# A nanobody against the glutamine amidotransferase domain of GMP synthase

The nanobody covered a patch of short strands and loops on the type-1 glutamine amidotransferase domain of Clostridium botulinum GMP synthase. This surface offered exposed backbone flanked by lysines, a tyrosine and prolines to pack against, and an acidic loop. Every structure and binding outcome described here was computed rather than measured.

Target sequence: LVLVVDFGGQYNQLIARRVRENRVYCEIVPYTTSIEDIKEKAPKGIIFTGGPNSVYGENAPRVQKELFDLGIPVLGICYGDQLMAHSLEGEVTSPEKREYGKTDVNLDNSSLLFKDMKEKDQCWMSHTDYISKVPKGFKIIATTDECPCAAMENAEKKLYGVQFHPEVEHTLFGKKMLKNFLFNVCNLKGD

Starting nanobody: QVQLVETGGGLVQPGGSLRLSCTASGRGVVWPQMNWVRQAPGKGLEWLSGISYQGSKIYYVDSVKGRFTISRDNAKNTLYLQMNSLQPDDTAVYFCARSGGPTYDPDKFDYWGQGTQVTVSS

Here is the predicted structure of the unmutated complex.
Amino acid sequence: LVLVVDFGGQYNQLIARRVRENRVYCEIVPYTTSIEDIKEKAPKGIIFTGGPNSVYGENAPRVQKELFDLGIPVLGICYGDQLMAHSLEGEVTSPEKREYGKTDVNLDNSSLLFKDMKEKDQCWMSHTDYISKVPKGFKIIATTDECPCAAMENAEKKLYGVQFHPEVEHTLFGKKMLKNFLFNVCNLKGD
Amino acid sequence: QVQLVETGGGLVQPGGSLRLSCTASGRGVVWPQMNWVRQAPGKGLEWLSGISYQGSKIYYVDSVKGRFTISRDNAKNTLYLQMNSLQPDDTAVYFCARSGGPTYDPDKFDYWGQGTQVTVSS
Repeated sequence: LVLVVDFGGQYNQLIARRVRENRVYCEIVPYTTSIEDIKEKAPKGIIFTGGPNSVYGENAPRVQKELFDLGIPVLGICYGDQLMAHSLEGEVTSPEKREYGKTDVNLDNSSLLFKDMKEKDQCWMSHTDYISKVPKGFKIIATTDECPCAAMENAEKKLYGVQFHPEVEHTLFGKKMLKNFLFNVCNLKGD
Repeated sequence: QVQLVETGGGLVQPGGSLRLSCTASGRGVVWPQMNWVRQAPGKGLEWLSGISYQGSKIYYVDSVKGRFTISRDNAKNTLYLQMNSLQPDDTAVYFCARSGGPTYDPDKFDYWGQGTQVTVSS
């Protein structure tokens, strides 16, 4: 079981479809799902989806920080990446100009998330905010010219974040990256 | 603690050269576009140059184009400004500053150094 956490974005169903394409059972749950309910479901992995909010917004979706200490692998995508950084005492900044569209990305393929992948590829960026301070225990595993922290990891806690959208066709490596998260990080089997 | 520290300012004769350095520090902090800005005596802030994280985009104000060269060394978290053919009207306090993306408006920069004085005089 993988939980796909809904933060109000347009790609929740596409992400769930990408997970199911790997023969992995998944459920979409609201971001308001309690830690107790998450523990009861006993997921092997959690995916935070994107959303339209800023982490600094008055009614921004939030999760309890303790979620990140359960030993359950987490992949944060776009808003979910920023929420992870914000929740773990990193920093998120709203720039003057938004980055949008196809972007060249450098990948650290020593990370399990990018295992067996090229070090240079293209991704799809669609963001106004960016991570301006990486949380303690994390390292940067992907960079772009405009976004030095395009991806980050805390391998010890099995926490991963990406600013780009791996679920869309324009992120050419997205399916492989998702497979690496499910099979190499979460240790799932696509039966 | 986040900090930008400029060095390399000083007194130089007209036609001379100086190389400014700006060292960025702060655990986990990233430095997307970095910029040089100056403030001449009694004047406002003037943006001079900016460079993207990987150096693929470099910008100059027209008055310094061809004389000043911006560069960065991300392994050392250091930004540079090579200033050649200096003239008395280049006398100013020179600041480095961070922006989150391509902008030339100093009011939009979120981290600033303390500045270093450059004086061009006989």

Residues are numbered sequentially along each chain, not by an antibody scheme. In the starting model, CDR1 lay along target residues S132 to K136, CDR2 met the loop carrying target D145 and E146, and CDR3 contributed a salt bridge from its K108 to target E96.

## Step 1: S52T and Y53L

Together, the CDR2 substitutions S52T and Y53L gave a far poorer predicted binder than the start. Binder S52 had hydrogen-bonded to target D145, while Y53 lay against target T143, D145 and P148 and bonded to D145 through its backbone. The variant could not be placed reliably. Crowding by the extra methyl or loss of the ring could have been responsible.

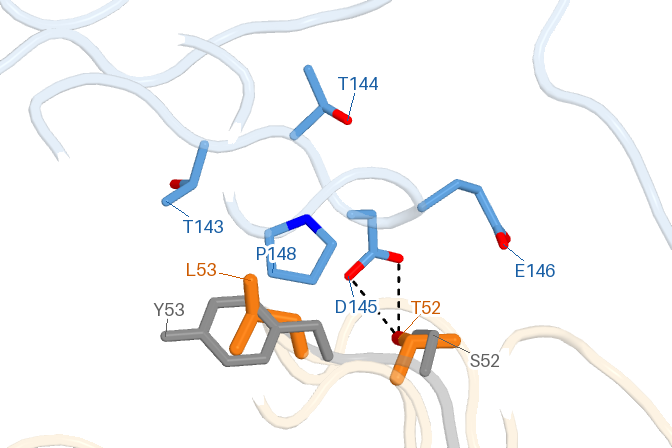
S52T and Y53L near target T143 to E146 and P148, with old side chains gray, new ones orange and target residues blue. The close-ups each come from a single predicted structure, whose polar contacts are dashed; the description keeps to bonds found in a majority of the models.

## Step 2: Q54K

Q54K in CDR2 left predicted affinity about the same, and the starting design was kept. Glutamine had hydrogen-bonded to target T143. Lysine bonded to target N106 instead, rested along T143, T144 and D145, and kept the backbone hydrogen bond to D145. It looked like an even trade.

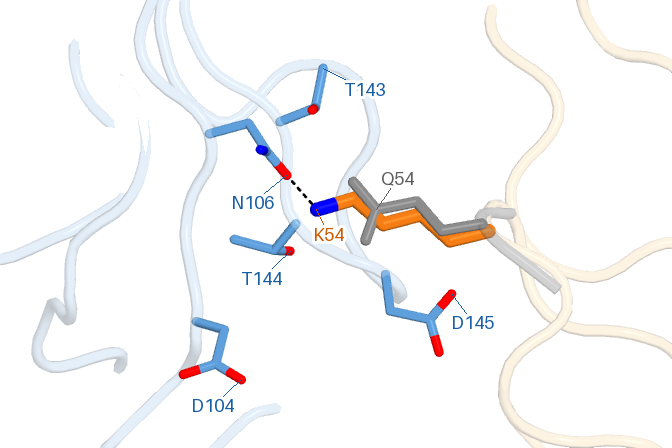
Q54K beside target D104, N106, T143, T144 and D145.

## Step 3: Q54D and G100A

With Q54D in CDR2 and G100A in CDR3, predicted affinity fell sharply. No trustworthy complex emerged to replace the contacts of binder Q54 with target T143 and D145. Binder G100 had only grazed target P95, Y130 and E146. I suspect repulsion between the new aspartate and target D145, although neither substitution was tested alone.

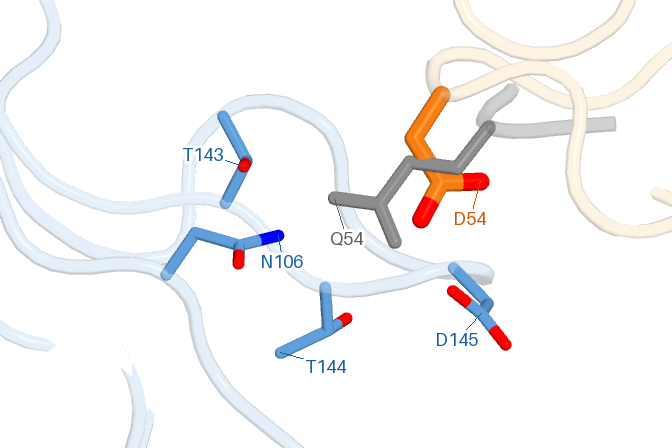
Q54D beside target N106, T143, T144 and D145.

## Step 4: V29F and P102W

Combining V29F in CDR1 with P102W in CDR3 was computed to be highly unfavorable. Binder V29 had rested against target K133, and P102 had skimmed target K97 and E146. Either large ring may have been hard to accommodate, but without a dependable pose the cause stayed open.

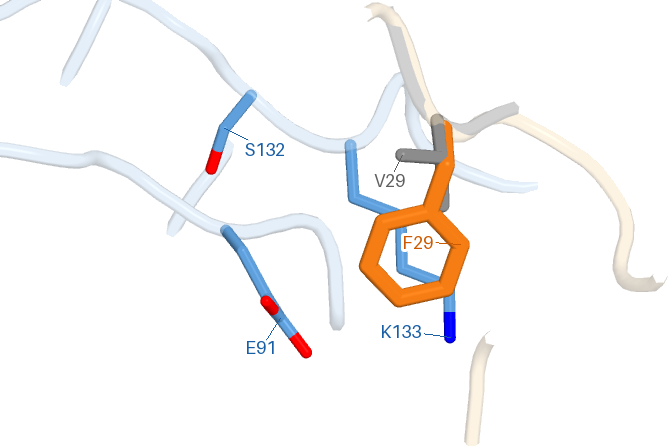
V29F near target E91, S132 and K133.

## Step 5: Y53M

Y53M alone made the nanobody much less likely to bind, by the model. The CDR2 tyrosine had sat against target T143, D145 and P148, whereas methionine yielded no convincing placement. Aromatic rings stack well on proline, and a flexible chain probably could not supply that flat face. The same reading would fit the leucine in step 1.

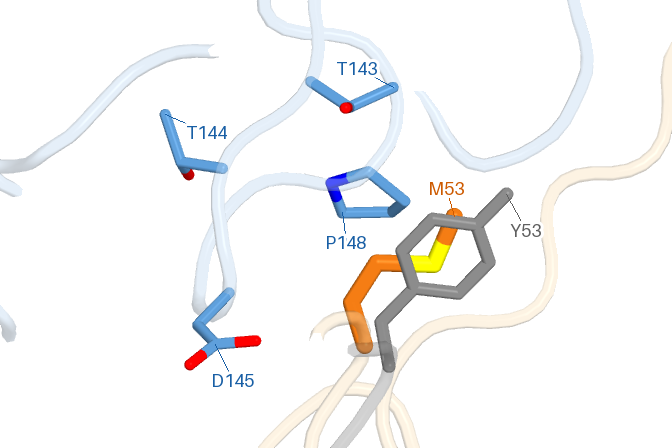
Y53M with target T143, T144, D145 and P148.

## Step 6: G28Q

The CDR1 variant G28Q was expected to be a weaker binder than the start. Glycine had made a main-chain hydrogen bond with target V134, and with glutamine the docking became uncertain. Glycine can adopt backbone angles that strain other residues, which may have helped the loop present that bond.

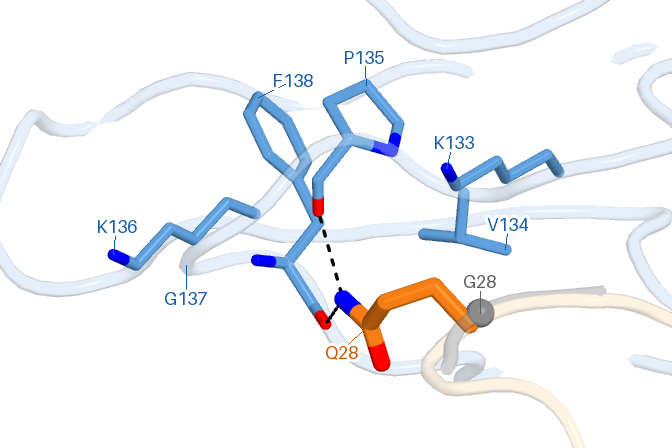
G28Q alongside target K133 to F138.

## Step 7: G28I and K57N

Pairing G28I with K57N produced a much poorer predicted binder. Binder G28 had bonded to the backbone of target V134, and K57 in CDR2 had formed a salt bridge with target E146. The variant had no reliable pose. A branched residue plausibly suited position 28 badly, though the lost charge could also have contributed.

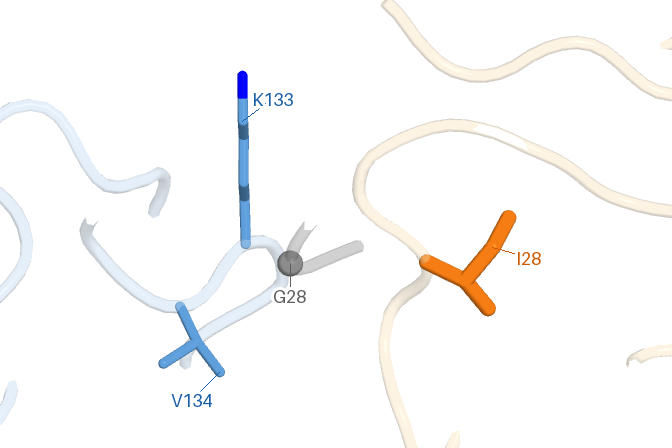
G28I, overlaid on the earlier design's pose, near target K133 and V134.

## Step 8: V30Q

Predicted affinity dropped steeply with V30Q in CDR1. Valine had nestled among target Y130, S132 and P148 while pairing its backbone with that of S132. The model found no clear arrangement for the variant, perhaps because a longer, polar amide was ill suited to a snug and largely nonpolar spot.

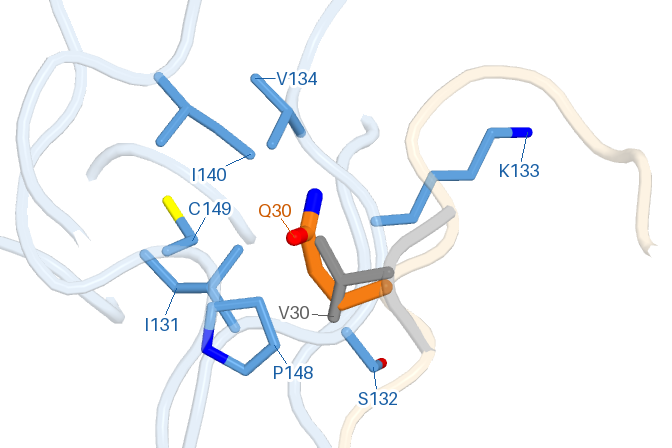
V30Q, overlaid on the earlier design's pose, among target I131 to V134, I140, P148 and C149.

## Step 9: V29S

V29S was computed to be strongly unfavorable. The binder's valine had leaned on target K133, and the serine variant could not be docked with confidence. The stem of a lysine is a useful hydrophobic surface, and a small hydroxyl side chain probably covered it poorly.

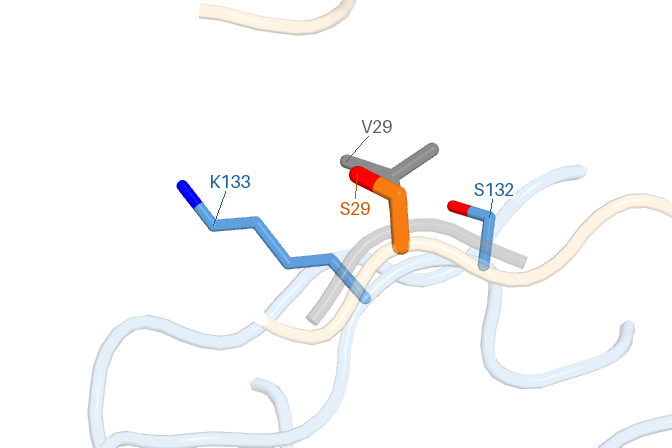
V29S next to target S132 and K133.

## Step 10: V30W

With V30W, the design was expected to be a far weaker binder. The valine's fit against target Y130, S132 and P148 gave way to an uncertain pose. Taken with V30Q, this suggested that the site needed a compact side chain as well as a nonpolar one.

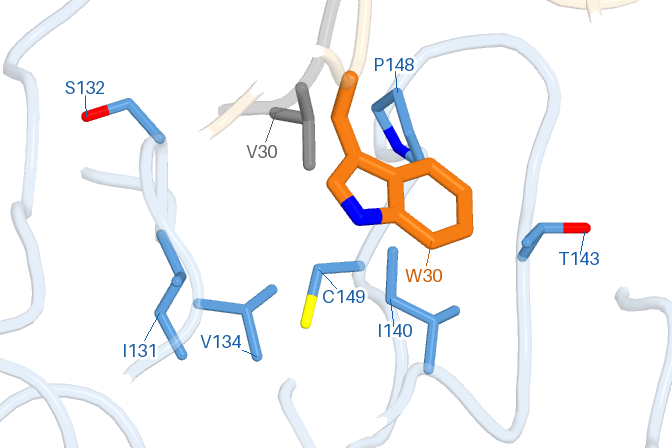
V30W, overlaid on the earlier design's pose, near target I131, S132, V134, I140, T143 and P148.

## Step 11: Q54L

Q54L gave a better predicted binder, which replaced the start as the best design so far. Leucine gave up the hydrogen bond to target T143, lay against T144 and D145, and retained the backbone bond to D145. Neighboring binder Y53 lost its packing against D145 and one hydrogen bond to it. Nonpolar contact with the loop apparently outweighed those losses, perhaps because exposed hydrogen bonds gain little over bonds to water.

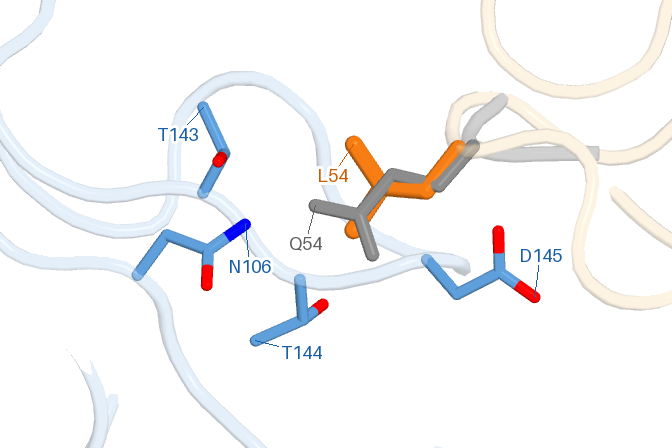
Q54L beside target N106, T143, T144 and D145.

## Step 12: S56N and K57Q

Adding S56N and K57Q to the Q54L design made little difference to predicted affinity, and neither was kept. At binder position 56, a hydrogen bond to target D145 became simple packing. At 57, the salt bridge to target E146 disappeared, leaving glutamine just brushing D145. These CDR2 interactions seemed dispensable, unless one substitution compensated for the other.

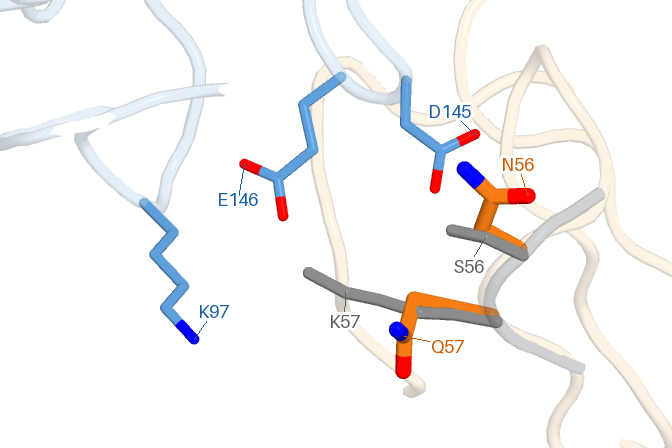
S56N and K57Q near target K97, D145 and E146.

## Step 13: R27Q and L54I

R27Q with L54I was less likely to bind, by the model, than the Q54L design. In CDR1, glutamine removed a positive charge near target K133, which it scarcely touched, but also lost arginine's packing against target K136. In CDR2, isoleucine kept the contacts with target D145 but lost T144. Either loss of packing might explain the decline.

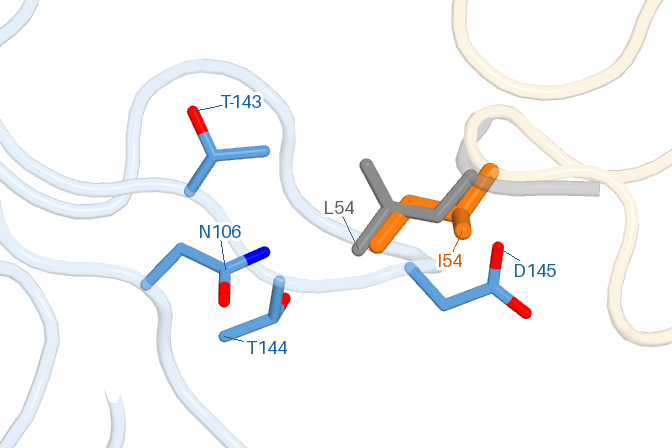
L54I beside target N106, T143, T144 and D145.

## Step 14: G28W and L54N

G28W and L54N together lowered predicted affinity greatly. Binder G28 had bonded to target V134 and L54 had covered target T144 and D145, but the variant had no credible pose to compare. Every replacement of G28 had fared badly, which pointed toward tryptophan without clearing the polar asparagine.

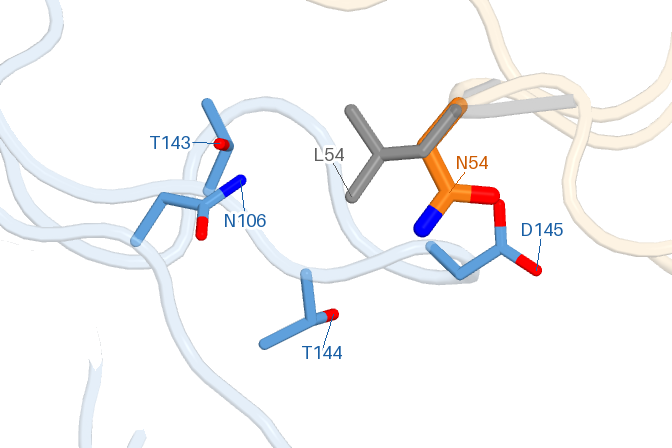
L54N, overlaid on the earlier design's pose, beside target N106, T143, T144 and D145.

## Step 15: Y111F

Y111F in CDR3 was computed to be roughly neutral and was not carried forward. Tyrosine had made only glancing contact with target E91, and phenylalanine made no consistent contact at all. The hydroxyl presumably had little to do at this edge of the interface.

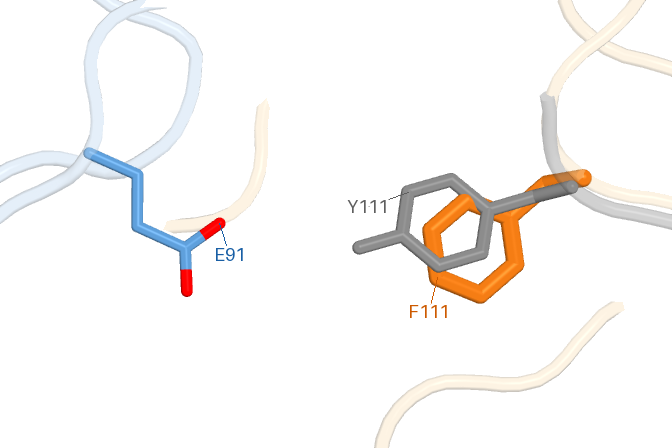
Y111F near target E91.

## Step 16: S56K and G100F

Introducing S56K and G100F into the Q54L design gave a far better predicted binder, which became the best design so far. Where glycine had hardly reached target P95 and Y130, the CDR3 phenylalanine packed against T93, P95, Y130 and S132. Binder P32 lost its own contact with Y130. At binder position 56, lysine traded serine's hydrogen bond to target D145 for packing against it.

The ring probably filled open space over the target's proline and tyrosine. However, a positive charge beside the acidic loop could also have helped, and no variant separated the two effects.

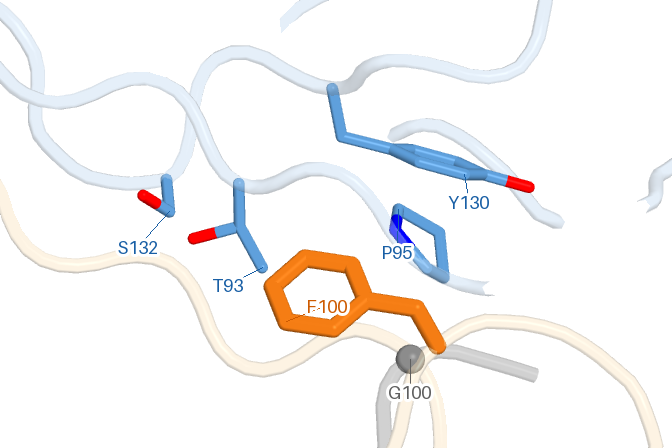
G100F with target T93, P95, Y130 and S132.

## Step 17: Q33R

When Q33R was added to that design, predicted affinity rose, and the substitution was kept. The CDR1 glutamine had no lasting contact with the target, whereas the longer, positively charged arginine formed a salt bridge with target E146. Elsewhere, binder K56 gained a salt bridge to target D104, and binder L54 lost a contact with target T143. Better charge pairing with this acidic region was the likely benefit.

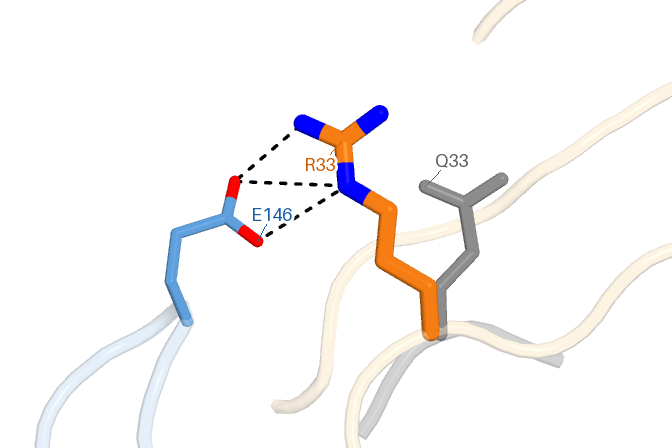
Q33R near target E146.

## The final design and what this target wants

The best design overall carried Q33R, Q54L, S56K and G100F. It was a far better predicted binder than the start, with a confidently modelled interface.

Final nanobody: QVQLVETGGGLVQPGGSLRLSCTASGRGVVWPRMNWVRQAPGKGLEWLSGISYLGKKIYYVDSVKGRFTISRDNAKNTLYLQMNSLQPDDTAVYFCARSFGPTYDPDKFDYWGQGTQVTVSS

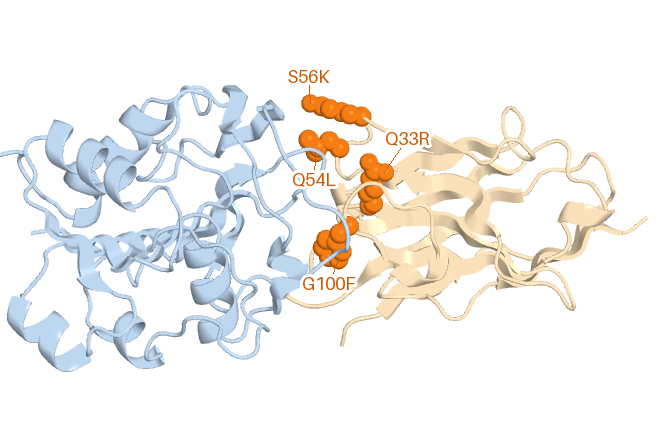
The whole final complex, with the target pale blue, the binder pale orange and side chains that differ from the start as orange spheres.

Along target S132 to V134, the predictions favored a CDR1 that paired backbone with backbone and kept its side chains compact. That meant glycine at binder position 28, valine at 29 against target K133, and valine at 30 against target S132 and P148. In CDR2 they favored an aromatic residue at 53 over target T143 and P148, and leucine at 54 against target T144 and D145, with binder S52 and the loop's backbone hydrogen-bonding to D145.

Around this core, the favored design placed phenylalanine at binder position 100, over target P95 and Y130, and met the target's acids with positive side chains. Binder R33 and K57 paired with target E146, and binder K56 with target D104. The evidence for F100 and K56 was joint, and K57 appeared replaceable when changed along with position 56.

The predictions argued against replacing binder G28, putting a polar residue at 29 or 30, enlarging 30, or removing the ring at 53. With less certainty, since each came paired with another substitution, they also discouraged a bulky ring at 29 and a negative charge at 54.